# Design review of a nanobody against thioredoxin

The target is thioredoxin from Candidatus Berkelbacteria.

Target sequence: MPGKVEELKEKEFNDKTKKGIVLLDFWAKWCHTCKTVEPHLDEIANKYHGKMKFYKVNVNENPWLSSRFGVMSLPNILILKNGKVIEQIIGLVSKKAIEDKIKKVLL

Starting nanobody, numbered sequentially along the chain: EVQLQESGGGLVQAGGSLRLSCAASGSIRKIYQAGWYRQAPGKQREVVAVINDSGKTYYVDSVKGRFTISRDNAKNTVYLQMNSLKPEDTAVYYCNVMLYSDDFRAEWGKGTLVTVSS

The predicted pose of the binder on its target:
């Protein structure tokens, strides 16, 4: 089945992100460029299905999570390895830029 | 550009109170959400309190019932009322904000030191 970027809420965060490689996409409805990035992440999530997990976090509904990671602007993409942030991508970026970071992490 | 200035810190006895202020100045970008953070010596910066645009608030467990975050949108100012202070609240306190902007962000300020003596 195709991979997807699943919505993640505060209560399930630790259980879903403490192991393996996880990408977190922080977004909000008012964020115009987040909508440009979302299709890139949908395609990437499908391509890397089974190798890592992909979640999105609505900052209005989960201000604690975004603040915990010091997320001060959107779009904001974090890559975690075993619960620790190892990469961050801020702002409007190309699909290739995101994928290059993922390839680096999966090496 | 948005600039942040924290104030209101100082030395206080355990059980005392302090009110921190964070003034945001510069661009007329509206604040989407604001937070107070603290960093004790030798520890990582941790989030203490958050308030979003709708007024919904969140607190770390260790300060619930003692600290209150609030904001004055007309003044672009964020407050942290700290009551029943404990020595473990000793830290440099920082504010930060997320703006309604894809392009603009506030940088961390210098912070304000809060020292709670036993």
């Amino acid at each position: 089945m195709p991979g997807k970027v699943e919505e993640l809420k505060e209560k399930e965060f630790n259980d879903k992100t403490k192991k393996g490689i996880v990408l977190l996409d922080f977004w909000a409805k008012w964020c115009h460029t987040c909508k440009t990035v979302e299709p890139h992440l949908d395609e990437i999530a499908n391509k890397y299905h089974g190798k890592m997990k992909f979640y999105k976090v609505n900052v209005n509904e989960n201000p604690w999570l975004s603040s915990r990671f010091g997320v001060m602007s959107l779009p904001n993409i974090l890559i975690l390895k075993n619960g620790k942030v190892i990469e961050q991508i801020i702002g409007l970026v190309s699909k290739k830029a995101i994928e290059d970071k993922i390839k680096k992490v999966l090496l | 550009e948005v600039q942040l200035q924290e104030s209101g810190g100082g030395l206080v006895q355990a059980g005392g109170s302090l009110r921190l202020s964070c003034a945001a100045s510069g661009s007329i970008r509206k604040i989407y959400q604001a937070g107070w953070y603290r960093q004790a010596p030798g520890k990582q910066r941790e989030v203490v309190a958050v308030i979003n645009d709708s007024g919904k608030t969140y607190y770390v467990d260790s300060v619930k019932g003692r600290f209150t975050i609030s904001r004055d949108n007309a003044k672009n100012t964020v407050y942290l009322q700290m009551n029943s202070l404990k020595p473990e609240d000793t830290a440099v306190y920082y504010c930060n904000v997320m703006l309604y902007s894809d392009d603009f962000r506030a940088e961390w300020g210098k912070g304000t030191l809060v020292t709670v003596s036993s």

The structures and binding effects described here, however plausible, are computed and have not been measured.

1. The predicted verdict on swapping the binder's asparagine 96 to glutamine is reduced binding. In the starting design, Asn96 in CDR3 rests against the target's Met72. Glutamine's extra methylene may crowd that spot, but the mutant has no reliable structure to confirm this.

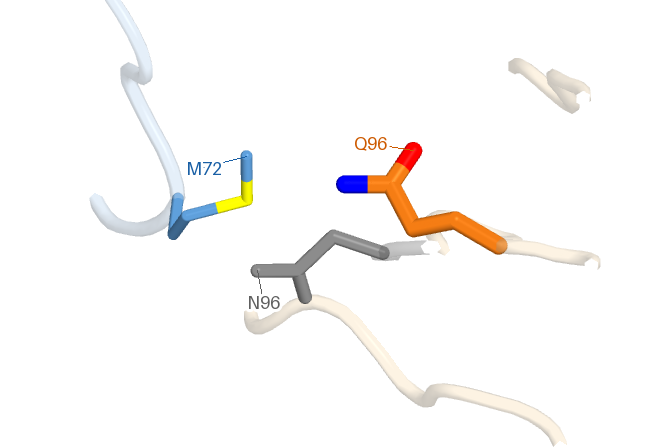
Asparagine 96 to glutamine beside target Met72, with the old side chain gray, the new one orange and the target blue. The close-ups each come from a single predicted structure, whose polar contacts are dashed; a bond that most other predictions lack is treated as absent in the text.

2. The computed binding outcome for tyrosine 32 to phenylalanine with tyrosine 58 to methionine is a gain over the start. In CDR1, Phe32 still lies against target Trp30, Val59 and Asn60, without tyrosine's hydrogen bonds to Asn60. In CDR2, Met58 keeps the contacts with target Pro63 and Trp64, while the binder's Met98 newly reaches target Trp30. Less polar side chains may suit these patches, though neither swap can be credited alone. This mutant becomes the parent, the best design so far and the base for further swaps.

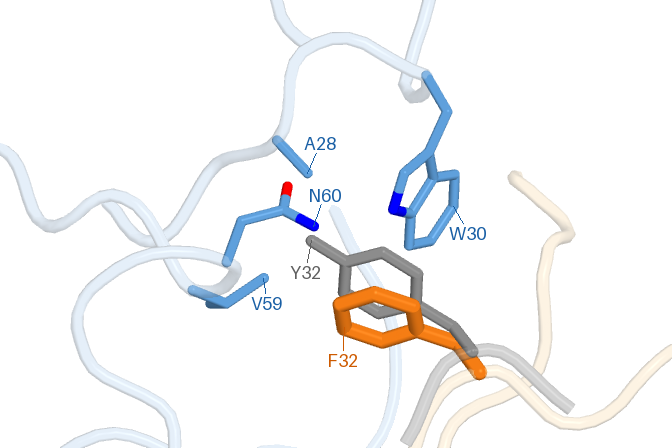
Tyrosine 32 to phenylalanine, with target Ala28, Trp30, Val59 and Asn60.

3. With phenylalanine 32 to proline, the binder is predicted to hold the target far less firmly than the parent does. The mutant cannot be placed with confidence. Proline removes the aromatic ring that covers target Trp30, Val59 and Asn60, and its constrained backbone may also distort CDR1.

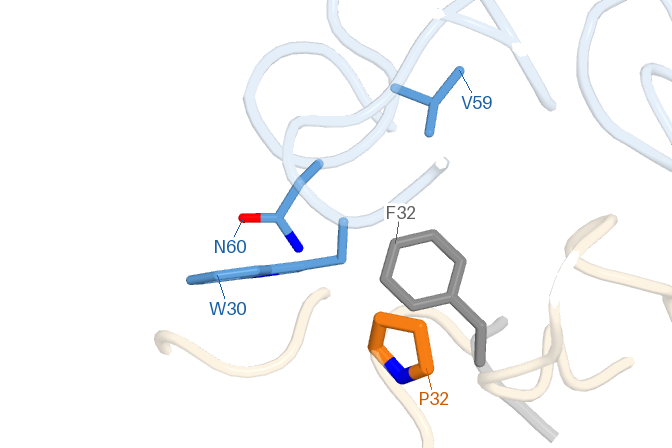
Phenylalanine 32 to proline, with target Trp30, Val59 and Asn60.

4. The modelled verdict on phenylalanine 32 to lysine is sharply reduced binding. Lys32 touches target Trp30 but gives up Val59 and Asn60, and the binder's Gln33 loses its hydrogen bond to target Ser66. A flexible, charged chain seems a poor substitute for a flat, nonpolar ring.

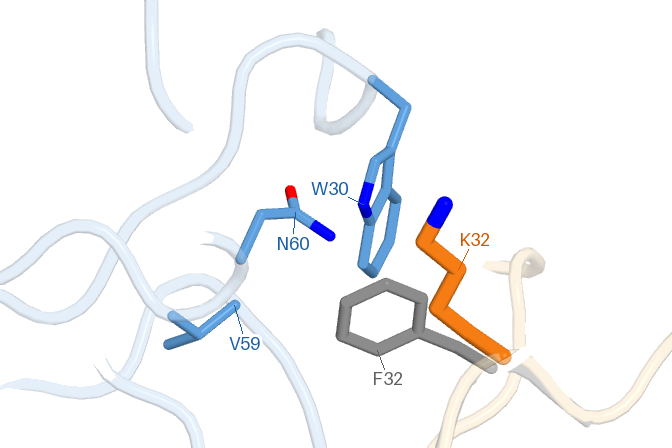
Phenylalanine 32 to lysine, near target Trp30, Val59 and Asn60.

5. Relative to the parent, the expected outcome for methionine 98 to glutamate is a large loss of binding. Met98 in CDR3 nestles among the target's hydrophobic Trp30, Val71, Met72 and Leu74. No dependable pose emerges for the mutant, but burying a carboxylate there would probably be costly.

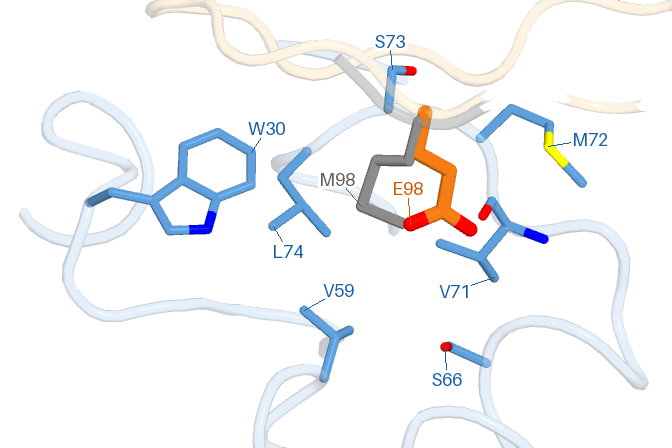
Methionine 98 to glutamate, overlaid on the parent's pose among target Trp30, Val71, Met72 and Leu74.

6. With valine 50 to leucine and aspartate 102 to methionine, the binder is expected to grip less firmly. Leu50 in CDR2 keeps target Trp64 and Ser67 and adds Pro63. In CDR3, Asp102 hydrogen-bonds to target Thr33 and the backbone of His32 and Thr33, whereas Met102 only leans on target Trp30 and Cys31. The binder's Gln33 and Tyr37 also lose hydrogen bonds to target Ser66 and the Ser67 backbone, respectively. The polar losses may outweigh the new packing, but either swap could be responsible.

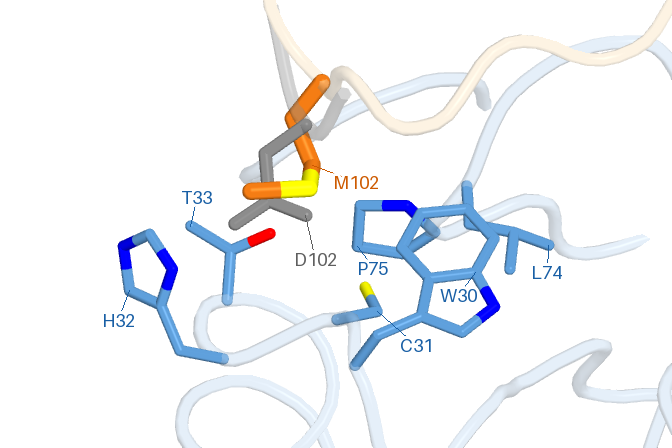
Aspartate 102 to methionine, with target Trp30, Cys31, His32 and Thr33.

7. For phenylalanine 32 to valine, the predicted verdict is weaker binding. The smaller Val32 retains only target Trp30, suggesting that hydrophobicity without reach is insufficient. Elsewhere, binder Val50 picks up target Pro63 and binder Asn52 bonds to the target's Asn60 backbone, but binder Asp102 lets go of target Thr33.

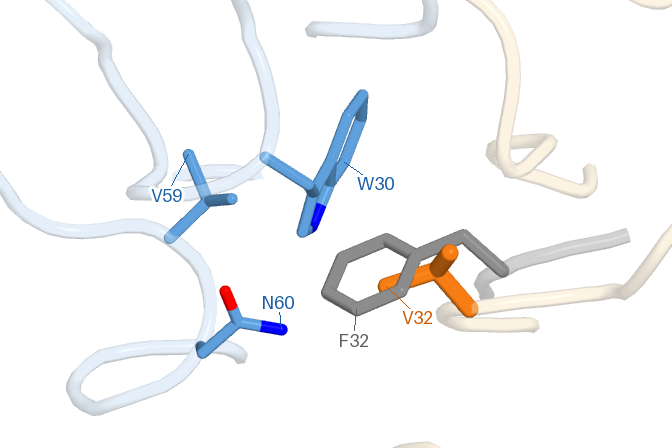
Phenylalanine 32 to valine, beside target Trp30, Val59 and Asn60.

8. Against the parent, methionine 98 to asparagine brings a large loss in computed binding. The mutant's placement is uncertain. Asparagine is neutral, so charge cannot explain both results at this position; more likely, the hydrophobic patch around target Val71, Met72 and Leu74 needs a nonpolar partner.

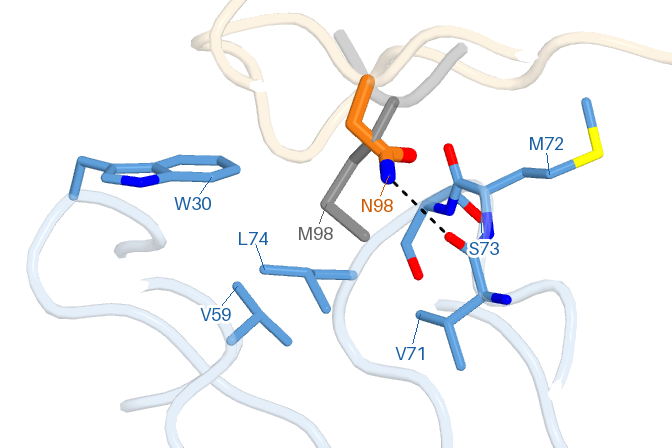
Methionine 98 to asparagine, among target Trp30, Val71, Met72 and Leu74.

9. With asparagine 52 to aspartate, the binder is predicted to hold the target more firmly. Asn52 in CDR2 has no consistent contact, while Asp52 settles against target Pro63. The binder's Gln33 trades hydrogen bonds to target Ser66 and Ser67 for one to the Val59 backbone. Proline offers no complementary charge, so the benefit may come from a local shift in fit. This mutant becomes the parent.

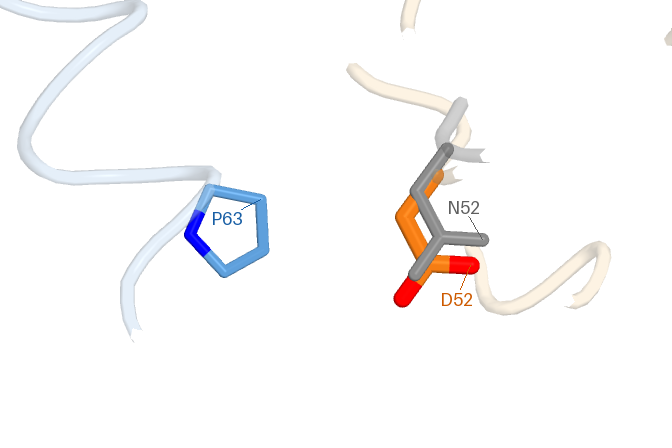
Asparagine 52 to aspartate, beside target Pro63.

10. The computed verdict on alanine 106 to serine is reduced binding. Ala106 in CDR3 makes no lasting contact, and Ser106 only grazes target Met72, while binder Asp52 loses target Pro63. A hydroxyl probably gains little beside methionine, though the contacts do not clearly explain the decline.

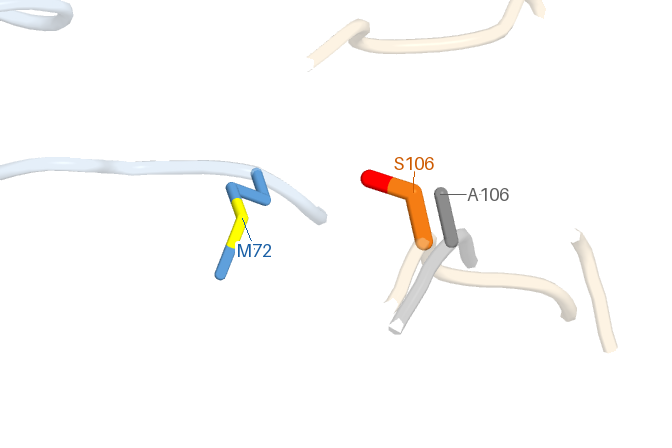
Alanine 106 to serine, near target Met72.

11. The predicted binding outcome for phenylalanine 32 to tryptophan with glutamine 33 to methionine is a loss against the parent. Trp32 keeps target Val59 and Asn60 but exchanges Trp30 for Pro63. Met33 still meets target Pro63, without the bond to the Val59 backbone. Binder Asp52 loses target Pro63, and binder Tyr37 gains target Gly70. The bulkier ring, the missing hydrogen bond or both may be at fault.

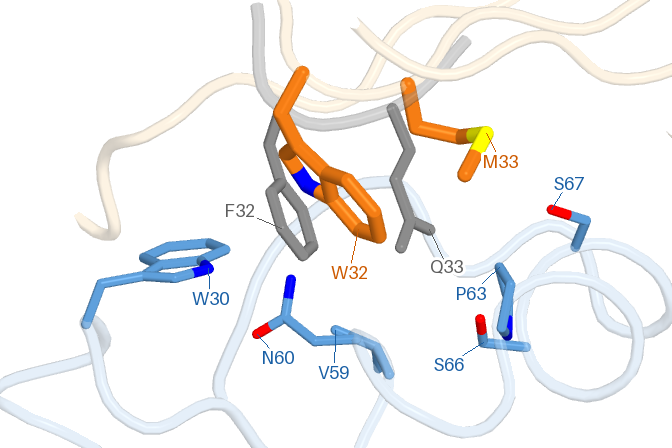
Phenylalanine 32 to tryptophan and glutamine 33 to methionine, with target Trp30, Val59, Asn60 and Pro63.

12. With tyrosine 100 to isoleucine, the binder's modelled hold is far weaker. Both side chains touch target Trp30 from CDR3, but isoleucine lacks an aromatic face, which may matter against tryptophan. Binder Gln33 returns from target Val59 to Ser66 and Ser67, binder Asp52 leaves target Pro63, and binder Asp102 loses its bond to the target's His32 backbone.

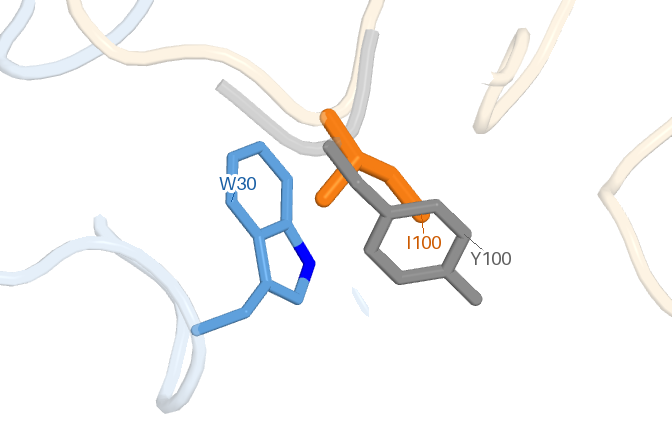
Tyrosine 100 to isoleucine, beside target Trp30.

13. The expected verdict on tyrosine 100 to arginine is greatly reduced binding. Arg100 also reaches target Trp30, while binder Gln33 shifts its hydrogen bond from the target's Val59 backbone to Ser67. Together with isoleucine, this suggests that tyrosine's ring supplies a fit that mere contact does not.

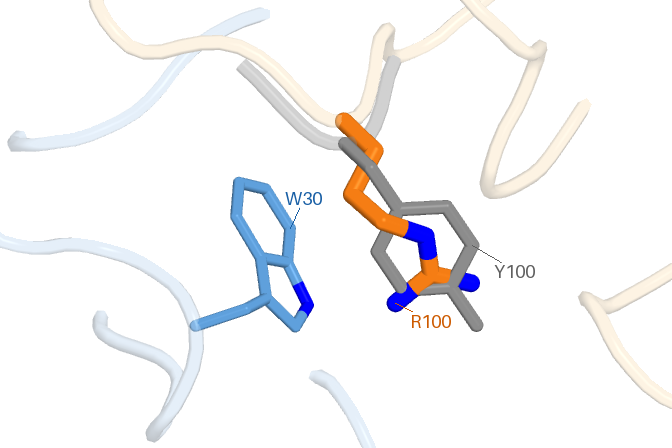
Tyrosine 100 to arginine, beside target Trp30.

14. Compared with the parent, aspartate 102 to serine is a wash in predicted binding. Ser102 still touches and hydrogen-bonds to target Thr33, but drops the bonds to the His32 and Thr33 backbone. A small polar group appears sufficient here, even without charge. The parent keeps Asp102.

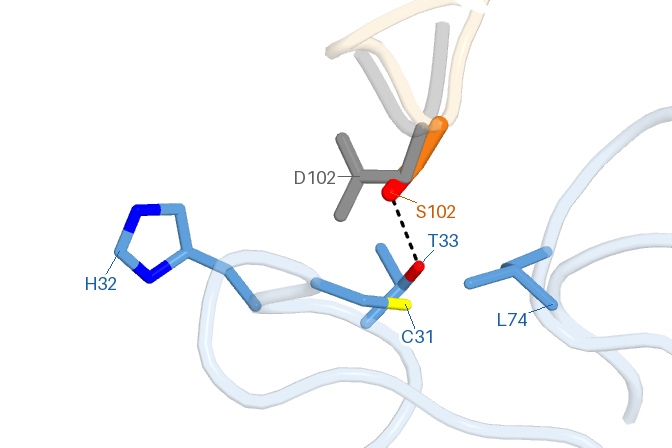
Aspartate 102 to serine, with target Cys31, His32, Thr33 and Leu74.

15. With leucine 99 to tyrosine and arginine 105 to histidine, the binder is computed to hold far less firmly. In the parent's CDR3, Leu99 skims target Trp30 and Arg105 lies against target Ser73. The mutant yields no trustworthy pose, so the loss cannot be traced to a contact or to either swap.

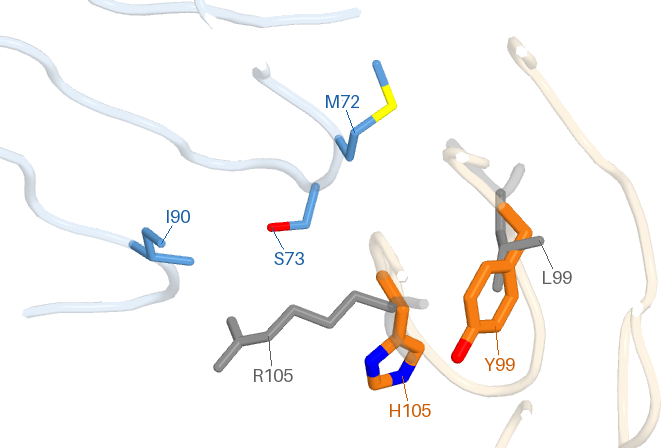
Leucine 99 to tyrosine and arginine 105 to histidine, overlaid on the parent's pose with target Met72, Ser73 and Ile90.

16. The predicted verdict on leucine 99 to phenylalanine is improved binding. Both residues only brush target Trp30, so the contacts do not explain the gain. The ring might help shape CDR3 between the binder's Met98 and Tyr100. This mutant becomes the parent.

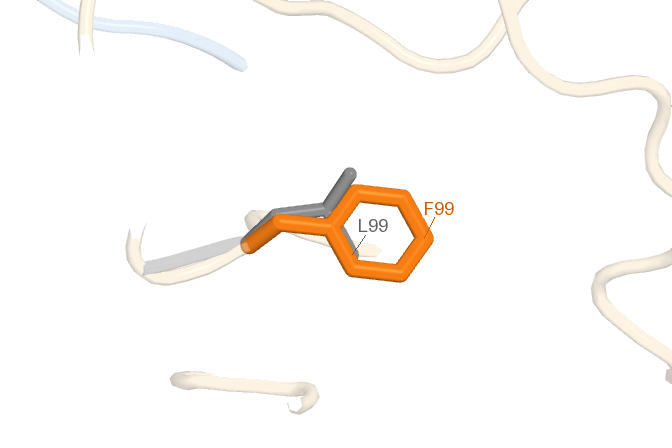
Leucine 99 to phenylalanine, with no target residue close enough to draw.

17. The modelled binding outcome for phenylalanine 104 to leucine is about level with the parent. Either side chain at this CDR3 position makes only glancing contact with target Met72 and Ser73, so the ring seems to add little. The swap is not carried forward.

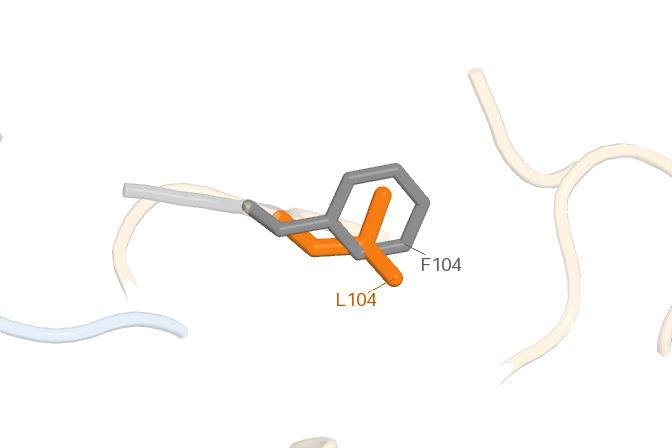
Phenylalanine 104 to leucine, with no target residue near enough to show.

The best design is mutant 16, which is predicted to bind far better than the start. It carries tyrosine 32 to phenylalanine, asparagine 52 to aspartate, tyrosine 58 to methionine and leucine 99 to phenylalanine, and its interface is modelled with confidence.

Final sequence: EVQLQESGGGLVQAGGSLRLSCAASGSIRKIFQAGWYRQAPGKQREVVAVIDDSGKTMYVDSVKGRFTISRDNAKNTVYLQMNSLKPEDTAVYYCNVMFYSDDFRAEWGKGTLVTVSS

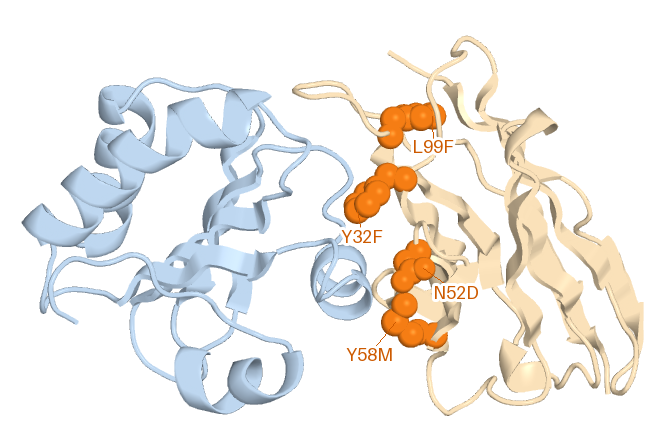
The whole final complex, with the target pale blue, the binder pale orange and side chains that differ from the start as orange spheres.

The predictions favor a binder that surrounds the target's Trp30 with aromatic and nonpolar side chains: phenylalanine at 32, tyrosine at 100 and methionine at 98, which also covers target Val71, Met72 and Leu74. Around target Pro63 and Trp64, they favor a surface combining the binder's Asp52 with Gln33, Val50 and Met58, although only position 52 is tested alone. Phenylalanine is preferred to leucine at binder position 99, while 102 accepts aspartate or serine, both small hydrogen-bonding partners for target Thr33.

Other contacts in the final model remain untested. Binder Asp103 hydrogen-bonds to target Thr33 and the Leu74 and Leu92 backbone, and the binder's framework residues Tyr37, Val47, Val60 and Trp108 together cover target Trp64, Ser67, Arg68 and Met72.

On the binder, the predictions argue against proline, lysine or valine at 32, polar side chains at 98 and loss of the ring at 100. They also favor keeping Asn96 and Ala106, where even modest enlargements lower the expected binding.